The target is a peptidase A2 domain-containing protein from Alicyclobacillaceae.

Target sequence: MRIEYSNGLLLASLTITYRGQSKIIDRMAIDTGAAHTIIVSDAVDDIGIAFKIGDPINRSFGVGGTDYAFEKTVDSLKFGEFQMTSKQLDFGQIDWDINGLIGLDILIPGRFLIDLDTMDITNKID

Starting nanobody, numbered sequentially along the chain: QVQLQESGGGLVQPGGSLRLSCAASGFTSSIIASSWVRQAPGEGREWVSSIWVRSDTIYYDDSVKGRFTIARDNVKNTLYLLMDSLKSDDTAVYYCTTFTDDQEEGIAEYVWGQGTQVTVSS

All structures and effects on binding are computed rather than measured, and may be mistaken.

The first step, S50L, replaces a small CDR2 serine that rests against target F51. The variant is predicted to bind far more weakly, and the starting design remains the running best. No reliable binding pose emerges. Leucine often suits an aromatic neighbor, but there may be too little room for it here.

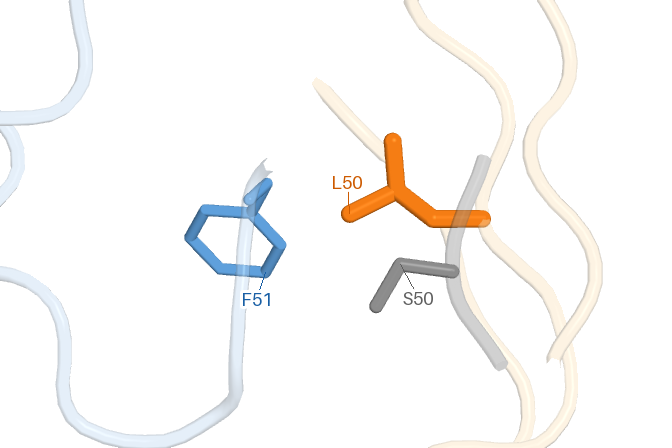
S50L beside target F51, with the old side chain in gray, the new one in orange and the target in blue. Dashes in these pictures mark polar contacts in a single prediction; some don't hold up in repeat predictions, and the text doesn't count them.

S50H puts an imidazole ring in place of the same serine next to target F51. Predicted binding is again much weaker, so serine stays. This variant cannot be placed with confidence either, and the shared result for two chemically different side chains suggests that size is the obstacle.

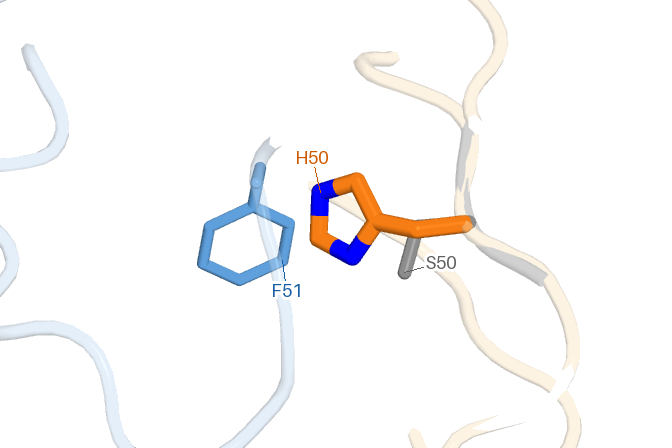
S50H laid onto the earlier design's pose, with target F51.

In CDR3, F99L changes a phenylalanine that touches target I57 and Y68. The variant is predicted to bind about as tightly as the running best and is not kept. Leucine still reaches I57 but loses Y68, which suggests that the ring's contact with that tyrosine is dispensable.

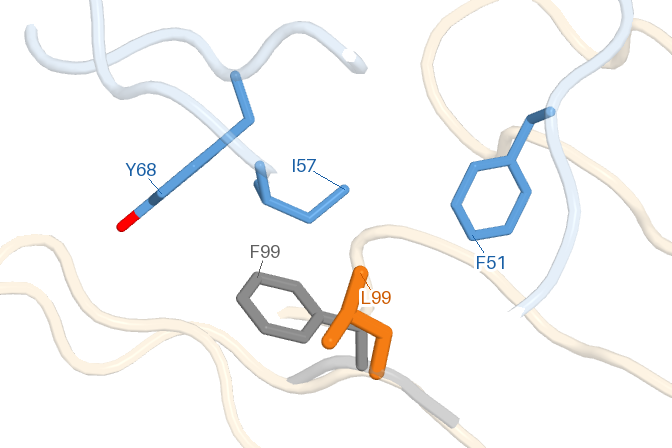
F99L with target F51, I57 and Y68.

S55G removes a CDR2 side chain that lies against target Q93 and hydrogen-bonds to it. This design is predicted to bind more tightly and becomes the running best. Glycine makes no lasting contact, but binder T57 now bonds to Q93, while binder S35 loses its contact with target I53. The more flexible backbone may let the loop settle more comfortably.

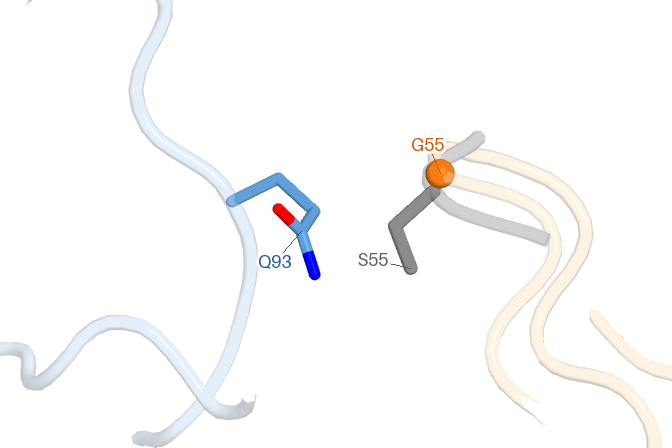
S55G with target Q93.

R54T+Y59E alters two CDR2 residues. R54 touches target D67 and Q93 and forms salt bridges with D67 and D95, while Y59 covers target A50, F51 and F70. The pair is predicted to bind far more weakly and is dropped. T54 retains only Q93 and E59 only A50; among other shifts, binder T57 loses its hydrogen bond. Losing the salt bridges and placing a charge on a nonpolar patch could both be costly, but their effects cannot be separated.

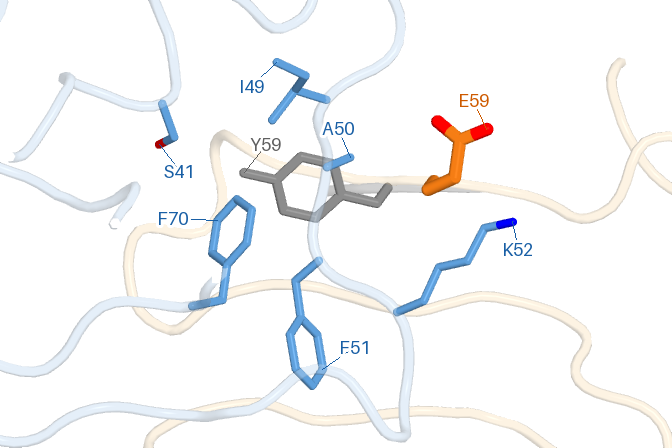
Y59E with target S41, I49, A50, F51, K52 and F70.

R54K exchanges the arginine paired with target D67 and D95 for lysine. Predicted binding is essentially unchanged, and arginine is retained. Lysine reproduces both salt bridges and the contact with target Q93, so a long, positive side chain of either kind seems sufficient.

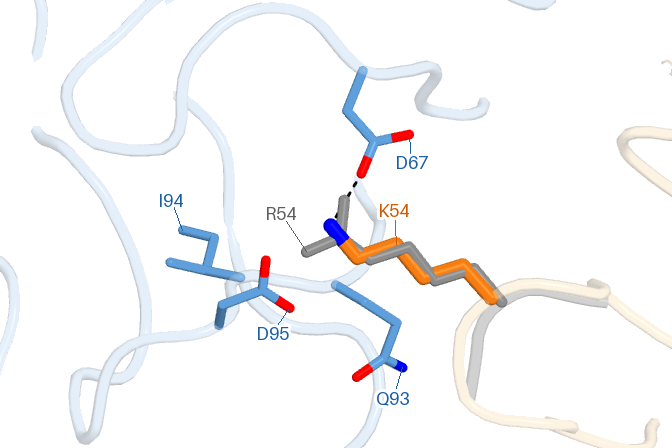
R54K with target D67, Q93, I94 and D95.

R54L replaces that arginine, with its bridges to target D67 and D95, by leucine. The variant is predicted to bind more weakly and is set aside. Leucine only grazes target Q93, although binder Q103 gains a hydrogen bond to target Y68. Read alongside the lysine result, this points to the value of positive charge near the two aspartates.

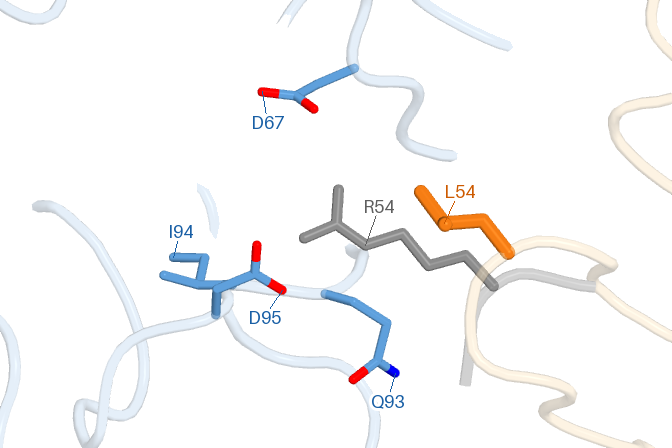
R54L with target D67, Q93, I94 and D95.

The next step, I32L+T57R, changes a CDR1 isoleucine lying on target Y68 and the CDR2 threonine bonded to target Q93. Binding is predicted to be much weaker, and neither change is kept. L32 still meets Y68, and R57 touches target S41, D42 and Q93 while forming salt bridges with D42 and D45. These contacts do not explain the loss, which could stem from either change.

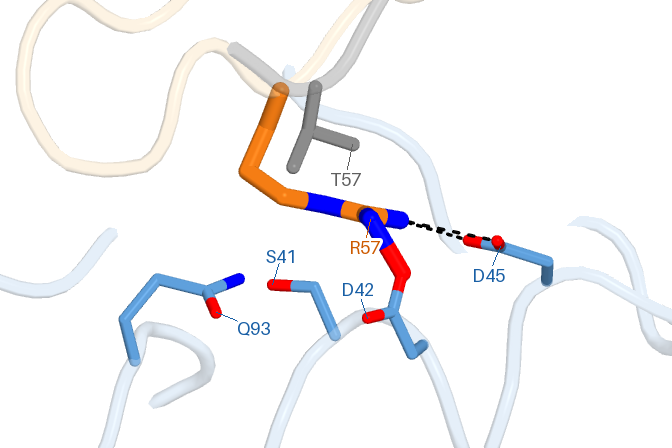
T57R with target S41, D42, D45 and Q93.

T57K alone substitutes lysine for the threonine that bonds to target Q93. Predicted to bind more tightly, this variant takes over as the running best. Lysine gives up the hydrogen bond, lies against target S41 and forms salt bridges with D42 and D45, so charge complementarity probably accounts for the gain. Arginine made the same bridges, which suggests that its bulkier head or the accompanying I32L caused the previous loss.

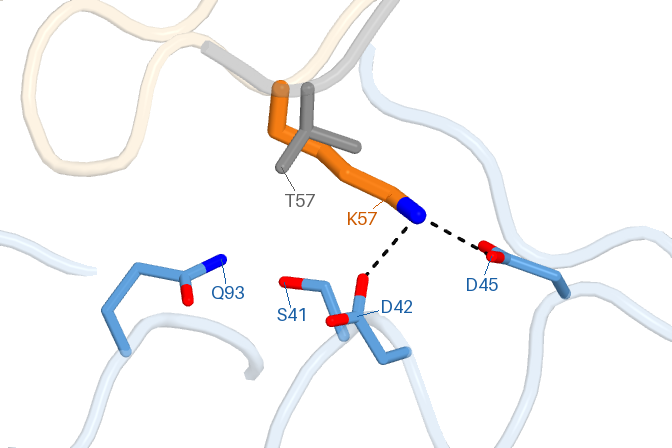
T57K with target S41, D42, D45 and Q93.

A33I+D56G changes a CDR1 alanine touching target F51 and a CDR2 aspartate with no persistent target contact. The design is predicted to bind more tightly, and both changes are carried forward. I33 spans target F51 and I57, whereas G56 still has no stable partner. Binder R54 loses contact with target Q93, as does binder W112 with target I53. Isoleucine may fill nonpolar space, and glycine may relax the loop or remove a negative charge near an acidic surface; neither is tested alone.

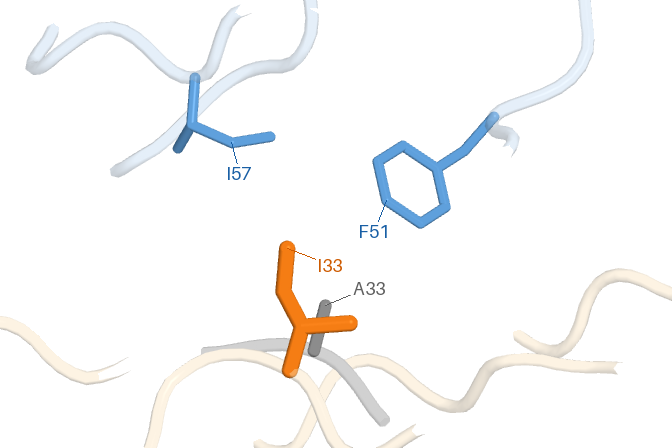
A33I with target F51 and I57.

K57T returns threonine to the position where lysine pairs with target D42 and D45. The reversal is predicted to bind more weakly, so lysine stays. Threonine recovers its hydrogen bond to target Q93 but forms neither salt bridge, supporting the view that the charged pairing is worth more.

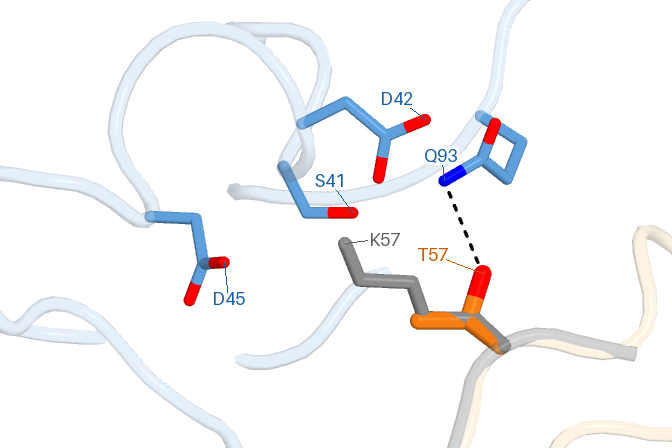
K57T with target S41, D42, D45 and Q93.

S50Q+Q103Y replaces the serine against target F51 and a CDR3 glutamine that touches target R59 and hydrogen-bonds to Y68. Predicted affinity falls sharply, and the running best stands. Q50 still meets F51, and Y103 keeps R59 without the hydrogen bond, while binder Y59 loses target F70. Crowding at position 50 would agree with the earlier changes there, although Q103Y may contribute.

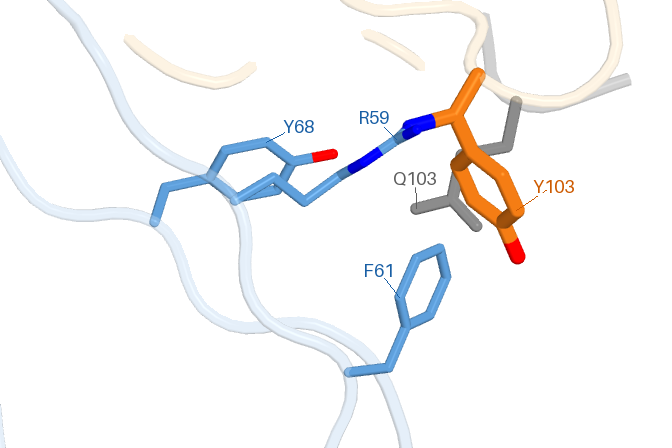
Q103Y with target R59, F61 and Y68.

Y59M+D101Q changes the tyrosine on target A50, F51 and F70, together with a CDR3 aspartate that forms a salt bridge with target R59 and both touches and hydrogen-bonds to Y68. This variant is predicted to bind far more weakly and is discarded. Methionine reaches A50 and F51 but not F70, and glutamine keeps only the hydrogen bond. Reduced aromatic packing, the missing salt bridge or both may be responsible.

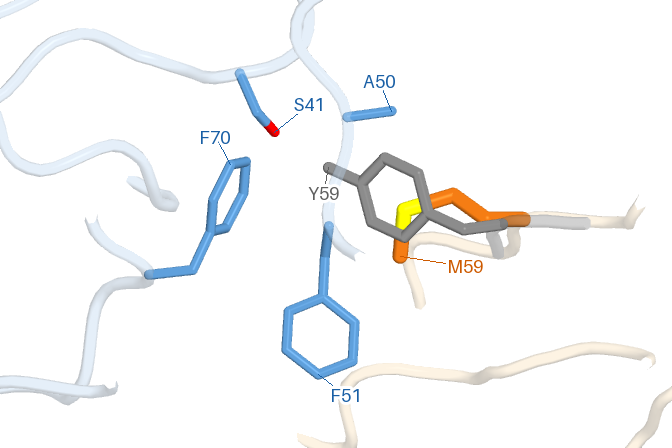
Y59M with target S41, A50, F51 and F70.

Q103G removes the side chain that rests on target R59 and bonds to Y68. There is no appreciable difference in predicted binding, and the running best keeps glutamine. Glycine holds neither contact, so they appear to add little. That makes the lost hydrogen bond an unlikely explanation for the result of S50Q+Q103Y.

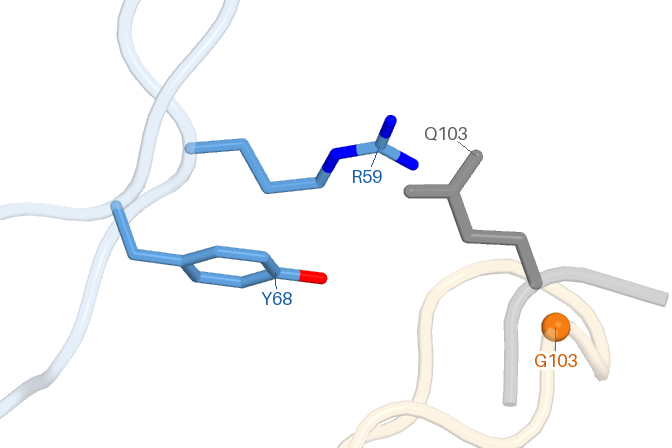
Q103G with target R59 and Y68.

S35T+Y59W enlarges a CDR1 serine that just brushes target I53 and the tyrosine covering target A50, F51 and F70. The combination is predicted to bind more weakly and is not adopted. T35 and binder W112 now sit against I53, binder K57 touches target S41, and tryptophan keeps the tyrosine's partners. However, binder I33 loses target I57, and binder W52 loses target F51. The added bulk from either change may unsettle neighboring nonpolar contacts.

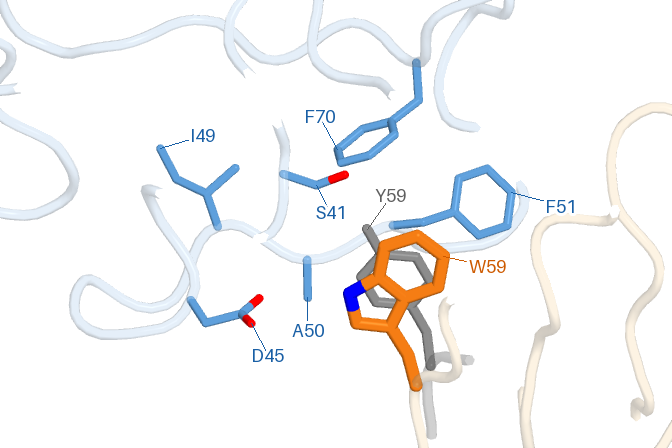
Y59W with target S41, D45, I49, A50, F51 and F70.

G55Q+D101W replaces a glycine in marginal contact with target Q93 and the aspartate that engages target R59 and Y68. Predicted binding stays about level, and the running best is unchanged. Q55 lies against Q93, W101 only skims Y68, and binder Y59 gains a hydrogen bond to target S41. Either the aspartate's salt bridge matters little, or gains elsewhere offset its loss.

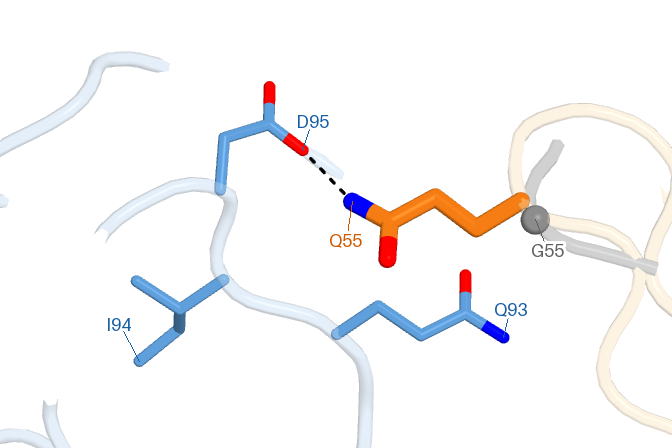
G55Q with target Q93, I94 and D95.

The best design overall carries A33I+S55G+D56G+T57K. It is predicted to bind far more tightly than the start, with a confidently modelled interface.

Final sequence: QVQLQESGGGLVQPGGSLRLSCAASGFTSSIIISSWVRQAPGEGREWVSSIWVRGGKIYYDDSVKGRFTIARDNVKNTLYLLMDSLKSDDTAVYYCTTFTDDQEEGIAEYVWGQGTQVTVSS

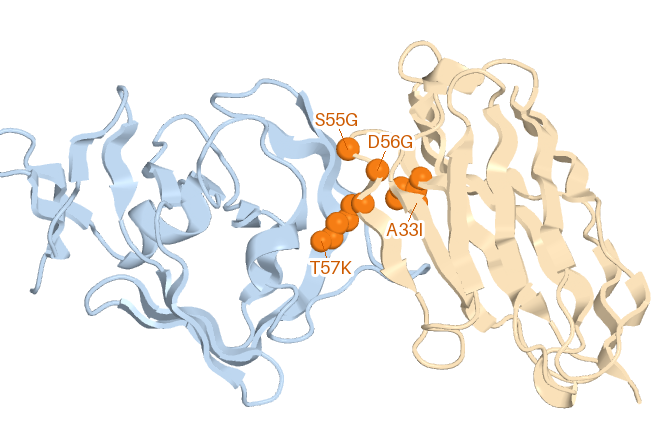
The final complex, with the target in pale blue, the binder in pale orange and side chains that differ from the start as orange spheres.

The predictions favor a binder that covers the target's nonpolar surface with closely fitting aromatic and branched side chains. Binder W52 spans target F51, I57, Y68, A69 and F70, with binder I32, I33, Y59 and F99 sharing that surface, while binder V37, W47 and Y110 surround target I53. Leucine serves about as well at position 99. Tyrosine is the safest choice at position 59, although it is only ever replaced alongside another change.

Around this core, the predictions favor lysine at binder position 57, facing target D42 and D45. Arginine or lysine is preferred to leucine at position 54 where tested, though R54 is not among the final design's main contacts. Glycine suits position 55 and, in combination with I33, position 56, while the polar contacts of binder D101 and Q103 appear less essential. The changes to avoid are a larger side chain at position 50, loss of positive charge opposite the target's aspartates, and substitutions that thin or crowd the packing on target F51 and F70.